# Sequence variants of a nanobody against a Penicillium protein

The target was the NACHT-NTPase and P-loop NTPases N-terminal domain-containing protein from Penicillium.

Target sequence, possibly a single domain: MTFAEPALNLILGDTINALKKAERNSGDPNLGNAPAIFRETAVRIPSLLTYFEKFKQHLDTTMMVEEFPRSAIRTMEICEENATRVNEIFSGVVGSSNAAAQYRKVARGDQLEDLMKKILTDAIEMSNITQLAVIRGAEVEELNKALRSFMAMPASLPENQSAYSFDNSGSGYQNINTSTGNQYNNTGPGNMFTGTIRGLKMSK

Starting nanobody, numbered sequentially: QLQLVESGGGLVQAGGSMRLSCAASGTLYVVMMGWHRQAPGKQRELVAKIYDTTTIYDDSVKGRFTISRDNTKNTVYLQMNSLKVEDTAVYYCAAIVRADGYETYWGQGTQVTVSS

A model of the two together, with the target as the first chain:
């Protein structure tokens, strides 16, 4: 006999609240002059909220729950941190007459698309947990659509616009910082692609 | 079993300062400690929390409140500066500990009242 996971429930509630604040801040008229990433983020936050609120409702109403994987707590901690940063960036730009300049200042290198990609990846990873099978339908498909949208967008901060981020989503967090052009990671399909990936240069 | 012992709270004038503390008694590994608050008619909401090495603040208190942890005592402190009437609430200490699984504990709450 087990109850809903109280620690996960708490972290999830805090994540939802951070996203709700970001959603409210996204209504600021001055964001019309902000980089396009602000509008894209604002459009996608409701899909995250719908997913996380269903997740939390499941936890709040379940009398018996199999223990969640221990990594789920850590995944949601990271998700909460990233959602908090998204709201801090929106909040920091609210009311600014020069949203692009203010974005660069408050982001301190944390690009909205990177934060959102990480939140979406973590949420989709959580959806693969057996206890959450009830949430795998349309809500997860909307998250996948949002993720693909952010992955197609160029870097939103000027200092990063000459490079693309690389993400090996097949192995979760096994991917490498692509700002250096090449990195290695041991992938789920066995060995890390040594040299060849990089050299082709890498395909690359 | 874990007990959270809260201290601090009370009445303070706007613009003033106050410090809350919360000590976790016991030998359990503490994953997170922090505070949530609940104003009348509102939902309980995060104020500030510490995971392992990361701190998170609600944006309404960032820059005014500082959370810190004394790792040797499993004690967390909330220094609240530049208090506003809007900060009036019951402040609840919360902790997540790792025992057989993950367990969450809440303090009894302490009233903070900021008068104009």

The structures and the effect of every mutation were predicted by computer, and none was measured.

## 1. Y102R

With Y102R in CDR3, the binder ended up with worse predicted binding. Its Tyr102 had rested against target Arg70 and Ile73. The pose shifted, Arg102 made only a backbone hydrogen bond to target Ala7, and binder Thr54 lost its hydrogen bond to target Glu81. The new arrangement apparently did not repay these losses, and the starting design remained the parent sequence.

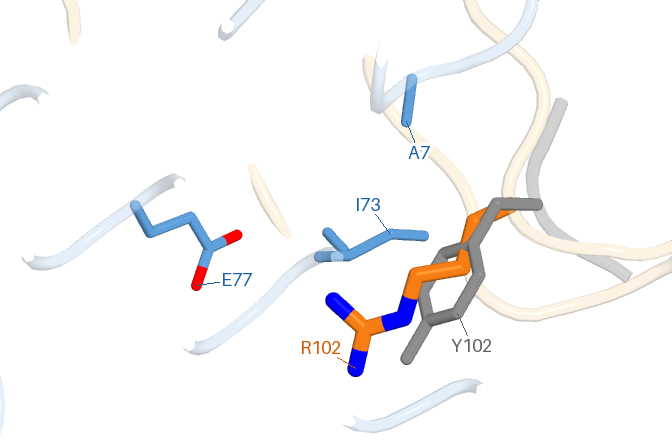
Y102R near target Ala7, Ile73 and Glu77, with the old binder overlaid on the new pose (old side chain gray, new one orange, target residues blue). Each close-up shows one of several predicted models, with close polar atoms joined by dashes; the text follows the consensus of the predictions, so the two can differ.

## 2. Y51F, I56E and Y102Q

Given Y51F, I56E and Y102Q, expected binding was greatly diminished, and no reliable pose emerged. In the parent sequence, Tyr51 of CDR2 hydrogen-bonded to target Glu80, while Ile56 lay against target Glu80, Glu81 and Thr84. Phenylalanine lacks the bonding hydroxyl, and glutamate at 56 would face like charges. Either could have hurt, as could losing the ring at 102.

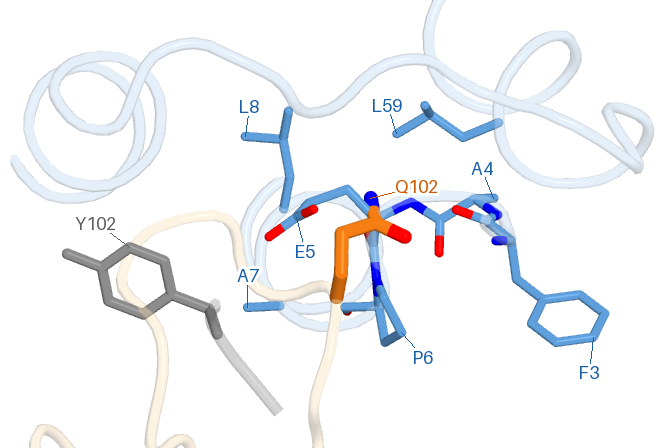
Y102Q overlaid on the earlier pose, near target Phe3 through Leu8 and Leu59.

## 3. R98E

Following R98E, the binder was predicted to hold the target less tightly. Its Arg98, in CDR3, had sat near target Arg70, so reversing the charge might have relieved a repulsion. Instead the nanobody adopted a different pose, in which Glu98 only grazed target Arg148. The local contacts did not explain the move.

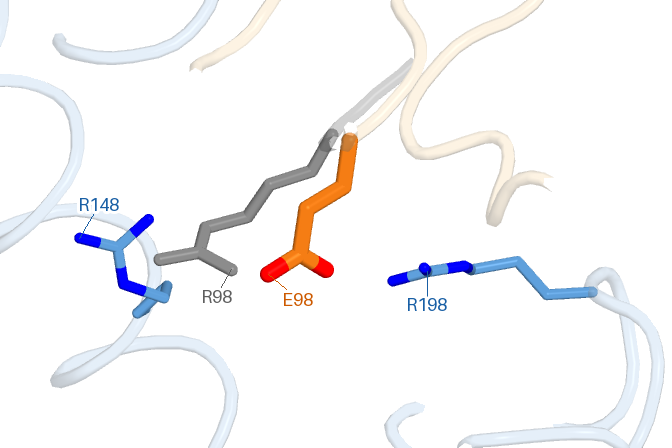
R98E with target Arg148 and Arg198, the old binder overlaid on the new pose.

## 4. M33W, I56S and T104Q

As for M33W, I56S and T104Q, modelled binding ended up far worse, with no dependable placement. Binder Met33, in CDR1, had no consistent target contact, whereas Ile56 covered the target helix bearing Glu80 and Thr84, and binder Thr104 hydrogen-bonded to the backbone of target Ala7. Shrinking Ile56 probably cost packing, although the three effects could not be separated.

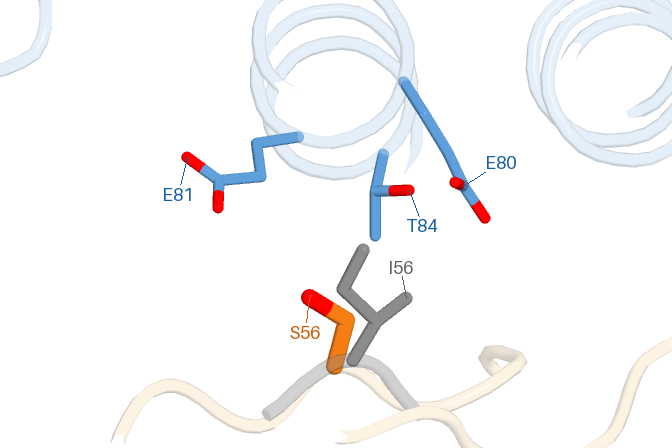
I56S overlaid on the earlier pose, beside target Glu80, Glu81 and Thr84.

## 5. T104R

Given T104R alone, expected binding was sharply diminished. The small CDR3 threonine had sat close against the backbone of target Ala7, and with arginine no trustworthy complex formed. A long, charged side chain probably suited the nonpolar surface of target Pro6, Ala7, Leu10 and Ile11 poorly.

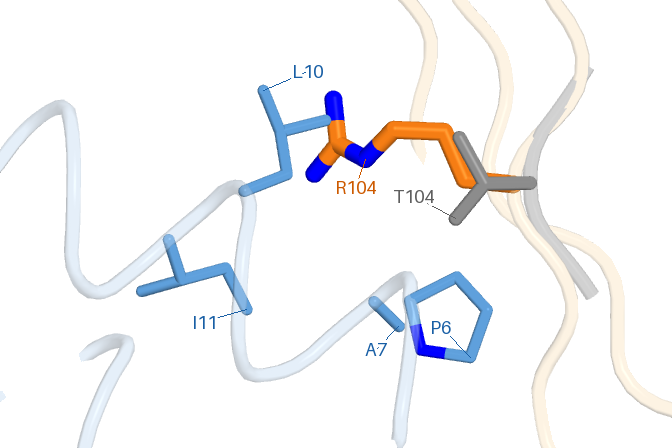
T104R overlaid on the earlier pose, beside target Pro6, Ala7, Leu10 and Ile11.

## 6. D58I and I96F

Following D58I and I96F, the nanobody was predicted to bind much less tightly, and its position became uncertain. Binder Asp58 had formed a salt bridge with target Lys21, which isoleucine cannot do. Binder Ile96 had nestled against target Ala7, Leu10 and Ile11, where a rigid phenyl ring may have been too bulky. Neither mutation was tested alone.

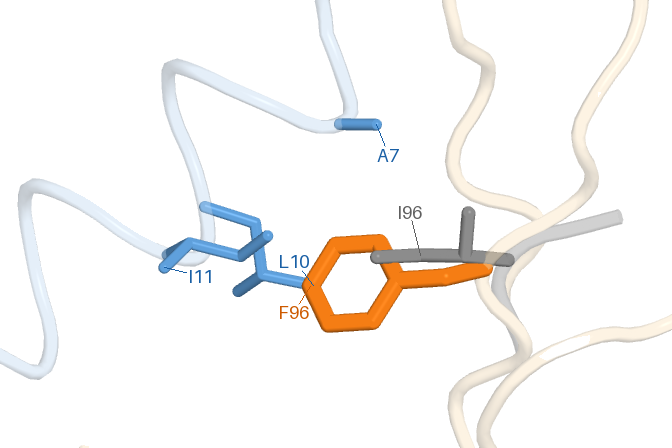
I96F overlaid on the earlier pose, beside target Ala7, Leu10 and Ile11.

## 7. T54R

With T54R in CDR2, the binder ended up with better predicted binding. Its Thr54 had touched and hydrogen-bonded to target Glu81, whereas Arg54 formed salt bridges with target Glu77 and Glu81. A positive charge plausibly complemented this acidic helix face. Elsewhere, binder Glu45 gained a salt bridge to target Lys21. This variant became the parent sequence.

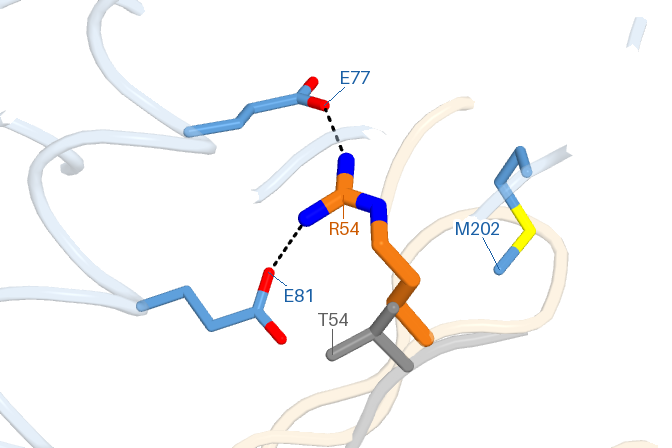
T54R with target Glu77, Glu81 and Met202.

## 8. Y51R and Y57R

Given Y51R and Y57R, the model expected greatly diminished binding and found no convincing pose. Binder Tyr51 had leaned on target Glu77 and hydrogen-bonded to Glu80, while binder Tyr57 merely brushed target Thr84 and Glu88. Losing the more engaged Tyr51 seemed the likelier cause. Adding positive charge near the acidic helix was evidently no general recipe.

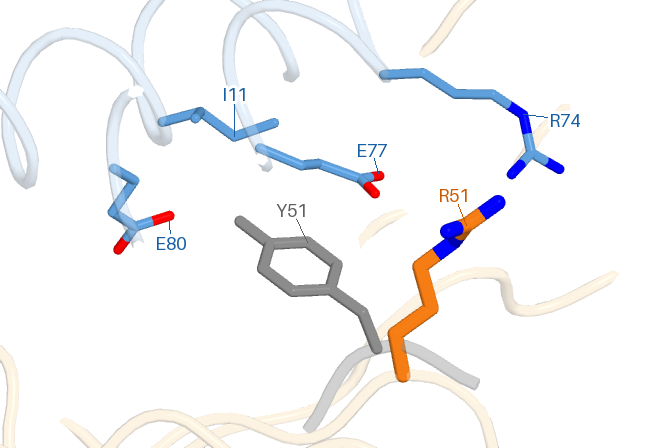
Y51R overlaid on the earlier pose, among target Ile11, Arg74, Glu77 and Glu80.

## 9. I56T, D100G and T104L

Following I56T, D100G and T104L, the binder was predicted to bind less tightly. Its Thr56 still met target Thr84 but gave up isoleucine's packing against Glu80 and Glu81, and binder Tyr51 lost its hydrogen bond to target Glu80.

In CDR3, Asp100 had only skimmed target Glu67, whereas the Gly100 backbone hydrogen-bonded to target Arg70. Binder Leu104 lay against target Pro6 and Leu10, where threonine had met Pro6 and Ala7. The CDR2 losses may have outweighed these new contacts.

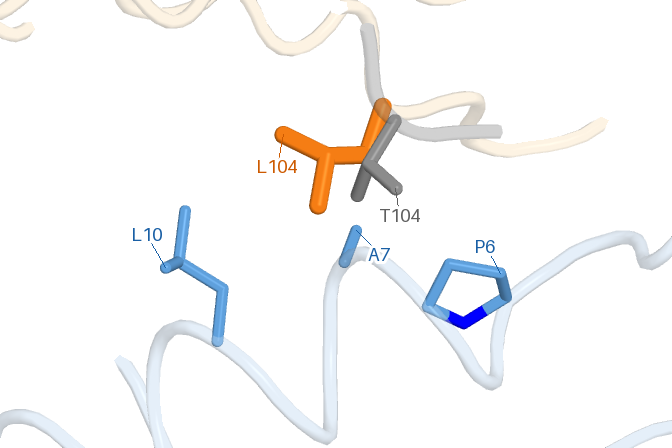
T104L with target Pro6, Ala7 and Leu10.

## 10. R54T and T104P

As for R54T and T104P, computed binding ended up better. The restored binder Thr54 touched target Glu81 without arginine's salt bridges. Binder Pro104 sat against target Pro6 and Ala7, as threonine had, and binder Asp100 gained contact with target Thr2.

This variant became the parent sequence. It differed from the start only by T104P, which isolated proline as beneficial, perhaps because its compact, nonpolar ring matched the surface or stiffened the loop.

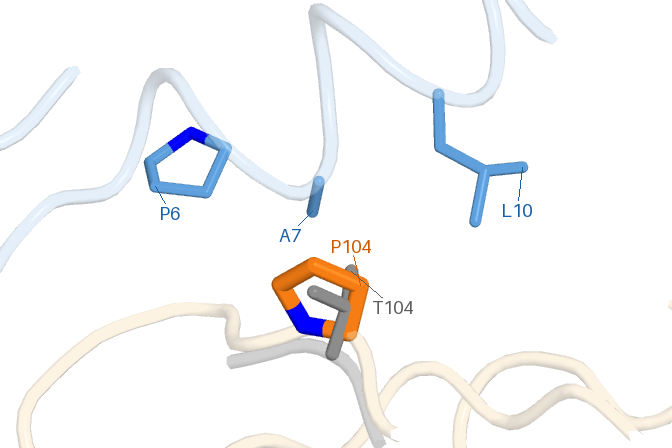
T104P with target Pro6, Ala7 and Leu10.

## 11. I56S and P104T

Given I56S and P104T, expected binding fell steeply, leaving no reliable pose. The reversion removed the favorable proline, so this variant amounted to the starting design with I56S alone. Serine was probably too small and polar to replace isoleucine against target Glu80, Glu81 and Thr84.

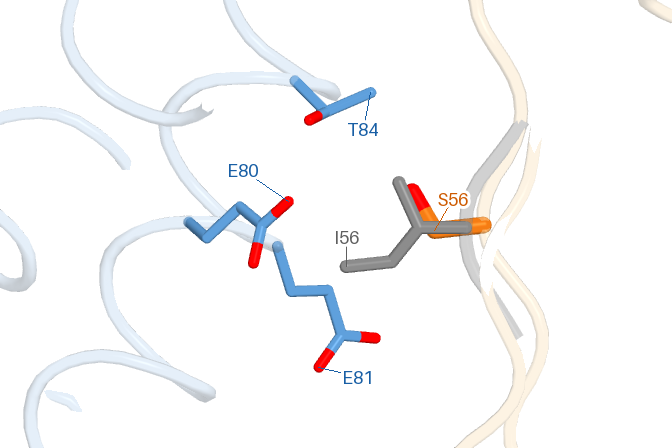
I56S overlaid on the earlier pose, facing target Glu80, Glu81 and Thr84.

## 12. T54S, I56S and D100G

Following T54S, I56S and D100G, the binder was predicted to bind far less tightly and could not be placed with certainty. Each mutation trimmed a contacting side chain: Thr54 had met target Glu81, Ile56 the helix around it, and Asp100 target Thr2. Binder Ser56 was again the main suspect, and keeping Pro104 did not rescue the combination.

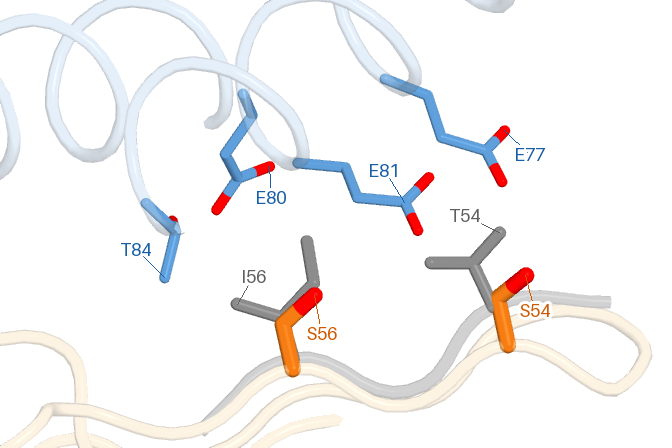
I56S and T54S overlaid on the earlier pose, near target Glu77, Glu80, Glu81 and Thr84.

## 13. P104F

With P104F, the binder ended up with worse modelled binding. Phenylalanine kept proline's contacts with target Pro6 and Ala7 and also reached Leu10. However, binder Glu45 lost its salt bridge to target Lys21, and binder Tyr51 and Asp100 parted from target Ile11 and Thr2, respectively. The large ring may have gained local contact at the expense of the overall fit.

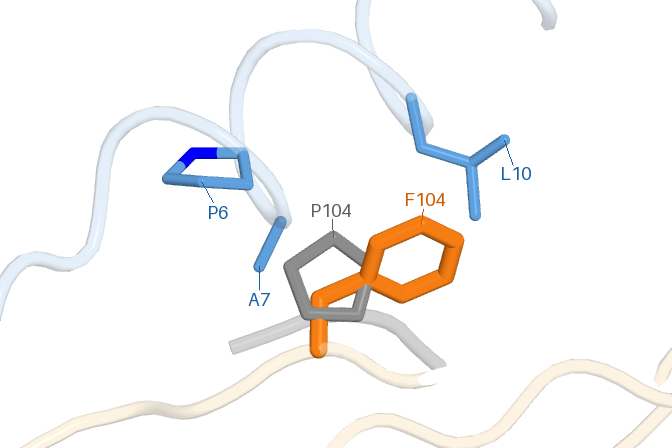
P104F with target Pro6, Ala7 and Leu10.

## 14. I56N

Given I56N alone, expected binding was greatly diminished, with no credible pose. Asparagine is near isoleucine in size but polar. Although target Glu80, Glu81 and Thr84 carry charged or polar groups, their carbon atoms offer a packing surface, and this apparently called for a hydrophobic partner at binder position 56.

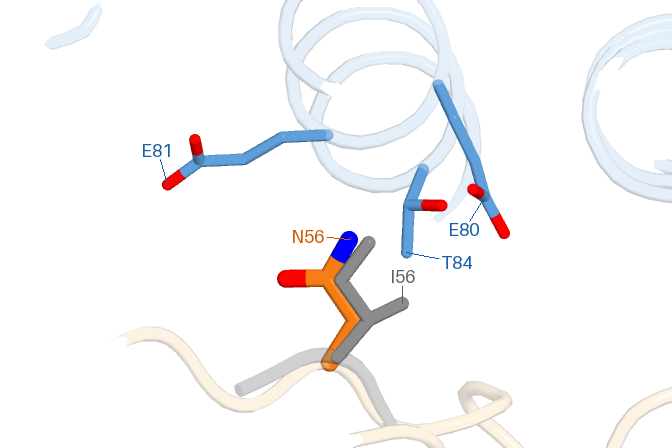
I56N overlaid on the earlier pose, beside target Glu80, Glu81 and Thr84.

## 15. Y29W, D100H and P104W

Following Y29W, D100H and P104W, predicted binding was much weaker, and the arrangement of the complex was unresolved. Binder Tyr29, in CDR1, had made no lasting target contact, and Asp100 had touched target Thr2. Tryptophan at 104 may have crowded target Pro6 and Ala7, in line with the phenylalanine result, but its share was not isolated.

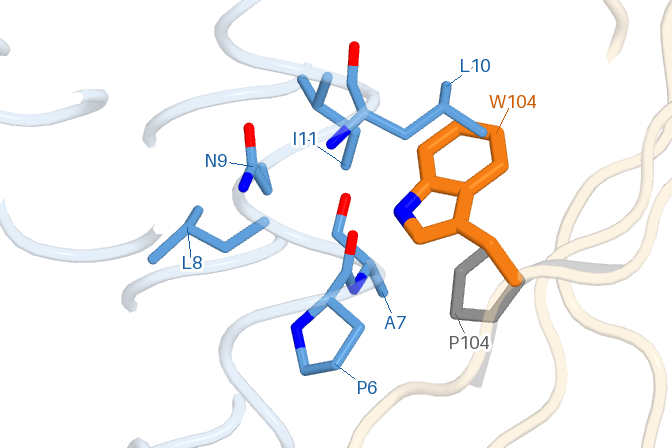
P104W overlaid on the earlier pose, along target Pro6 through Ile11.

## 16. Y29S, T54S and P104L

As for Y29S, T54S and P104L, the binder ended up with better predicted binding. Its residue 29 still had no regular contact, while Ser54 hydrogen-bonded to target Glu81 where threonine had simply rested on it. Binder Leu104 touched target Pro6 and Leu10 instead of Pro6 and Ala7, and binder His36 moved its packing from target Asp14 to Leu10.

Flexible leucine may have fitted this patch better than an aromatic ring, though no single mutation could be credited. The binder's Glu45 and Tyr51 contacts lost with P104F were lost here too, so they could not alone explain that earlier decline. This variant became the parent sequence.

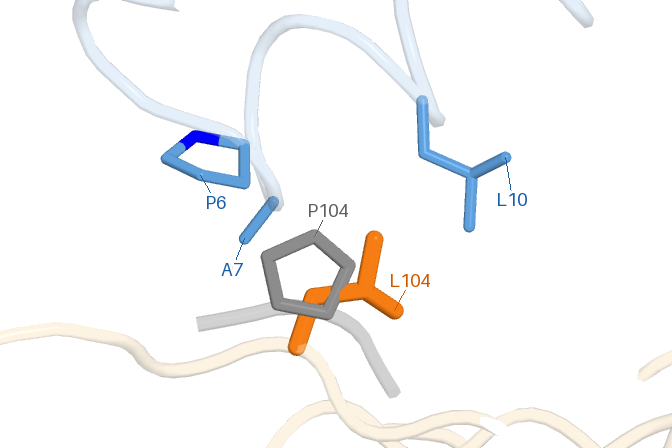
P104L with target Pro6, Ala7 and Leu10.

## 17. Y57F and Y102R

Given Y57F and Y102R, expected binding was essentially unaltered. Binder residue 57 stayed at the fringe, near target Thr84. In a shifted pose, Arg102 gave up tyrosine's contact with target Arg70 but kept Ile73, formed salt bridges with target Glu5 and Glu67, and hydrogen-bonded to the backbones of target Ala7 and Phe68. This richer network may have offset the loss of the ring, as had not happened in variant 1. The parent sequence was kept.

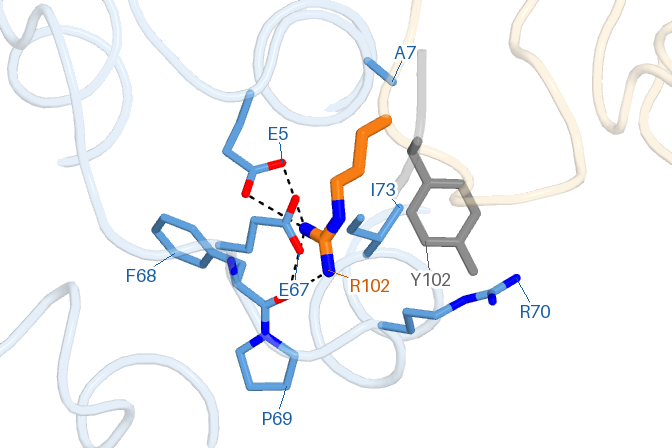
Y102R with target Glu5, Ala7, Glu67, Phe68, Arg70 and Ile73.

## 18. S54H and L104F

Following S54H and L104F, the nanobody was predicted to bind less tightly. Its His54 touched target Glu81 without serine's hydrogen bond, and Phe104 added target Ala7 to leucine's contacts with Pro6 and Leu10. The pose shifted, and binder Ile56 came away from target Glu81. Either larger side chain could have disturbed the fit.

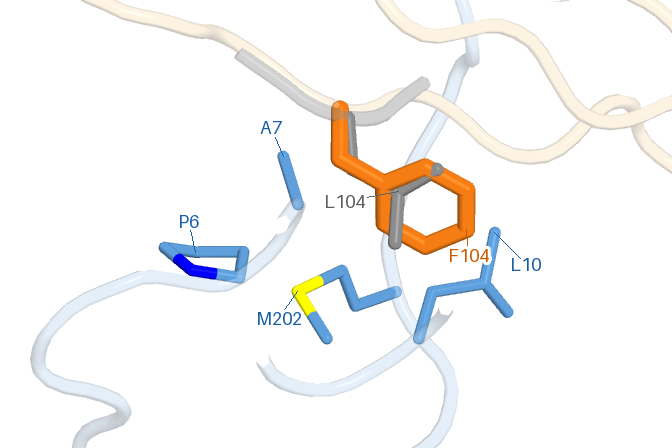
L104F with target Pro6, Ala7, Leu10 and Met202, the old binder overlaid on the new pose.

## What the target wanted from a binder

Variant 16 was the best overall. It carried Y29S, T54S and T104L relative to the start, with far better predicted binding and a confidently modelled interface.

Final sequence: QLQLVESGGGLVQAGGSMRLSCAASGTLSVVMMGWHRQAPGKQRELVAKIYDTSTIYDDSVKGRFTISRDNTKNTVYLQMNSLKVEDTAVYYCAAIVRADGYELYWGQGTQVTVSS

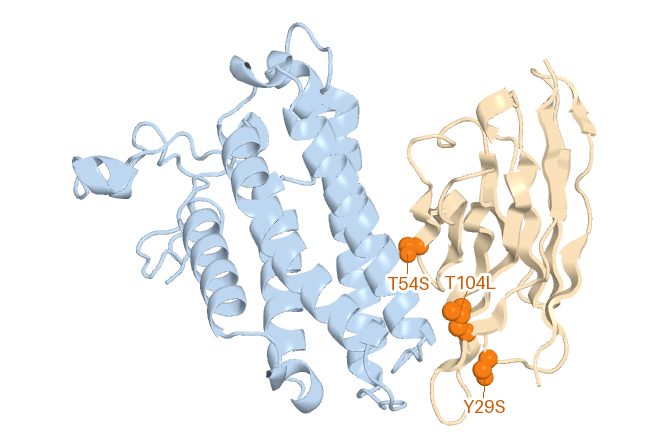
The whole final complex, with the target pale blue, the binder pale orange and the side chains that differ from the start as orange spheres.

Along the target's acidic helix, the predictions favored hydrophobic packing surrounded by polar partners. Binder Ile56 was central, since every variant replacing it fared worse. Around it, binder Lys49 paired with target Asp14 and Glu80, and Tyr51 hydrogen-bonded to target Glu80. Binder position 54 suited a partner for target Glu81, either a small hydroxyl side chain or arginine. Binder Asp58 and Lys62 added salt bridges to target Lys21 and Glu88, respectively.

On the target's nonpolar patch of Pro6, Ala7, Leu10 and Ile11, the predictions favored moderately sized nonpolar side chains: proline or leucine at binder position 104, alongside the retained Ile96 and supported by framework His36 and Trp106. Binder Tyr102 covered target Arg70 and Ile73, and arginine there broke even at best.

The predictions argued against polar residues at binder position 56, arginine or aromatic rings at 104, and charge reversal at 98. Replacing binder Tyr51, Asp58 or Ile96 also looked risky, although that evidence came only from combined mutations.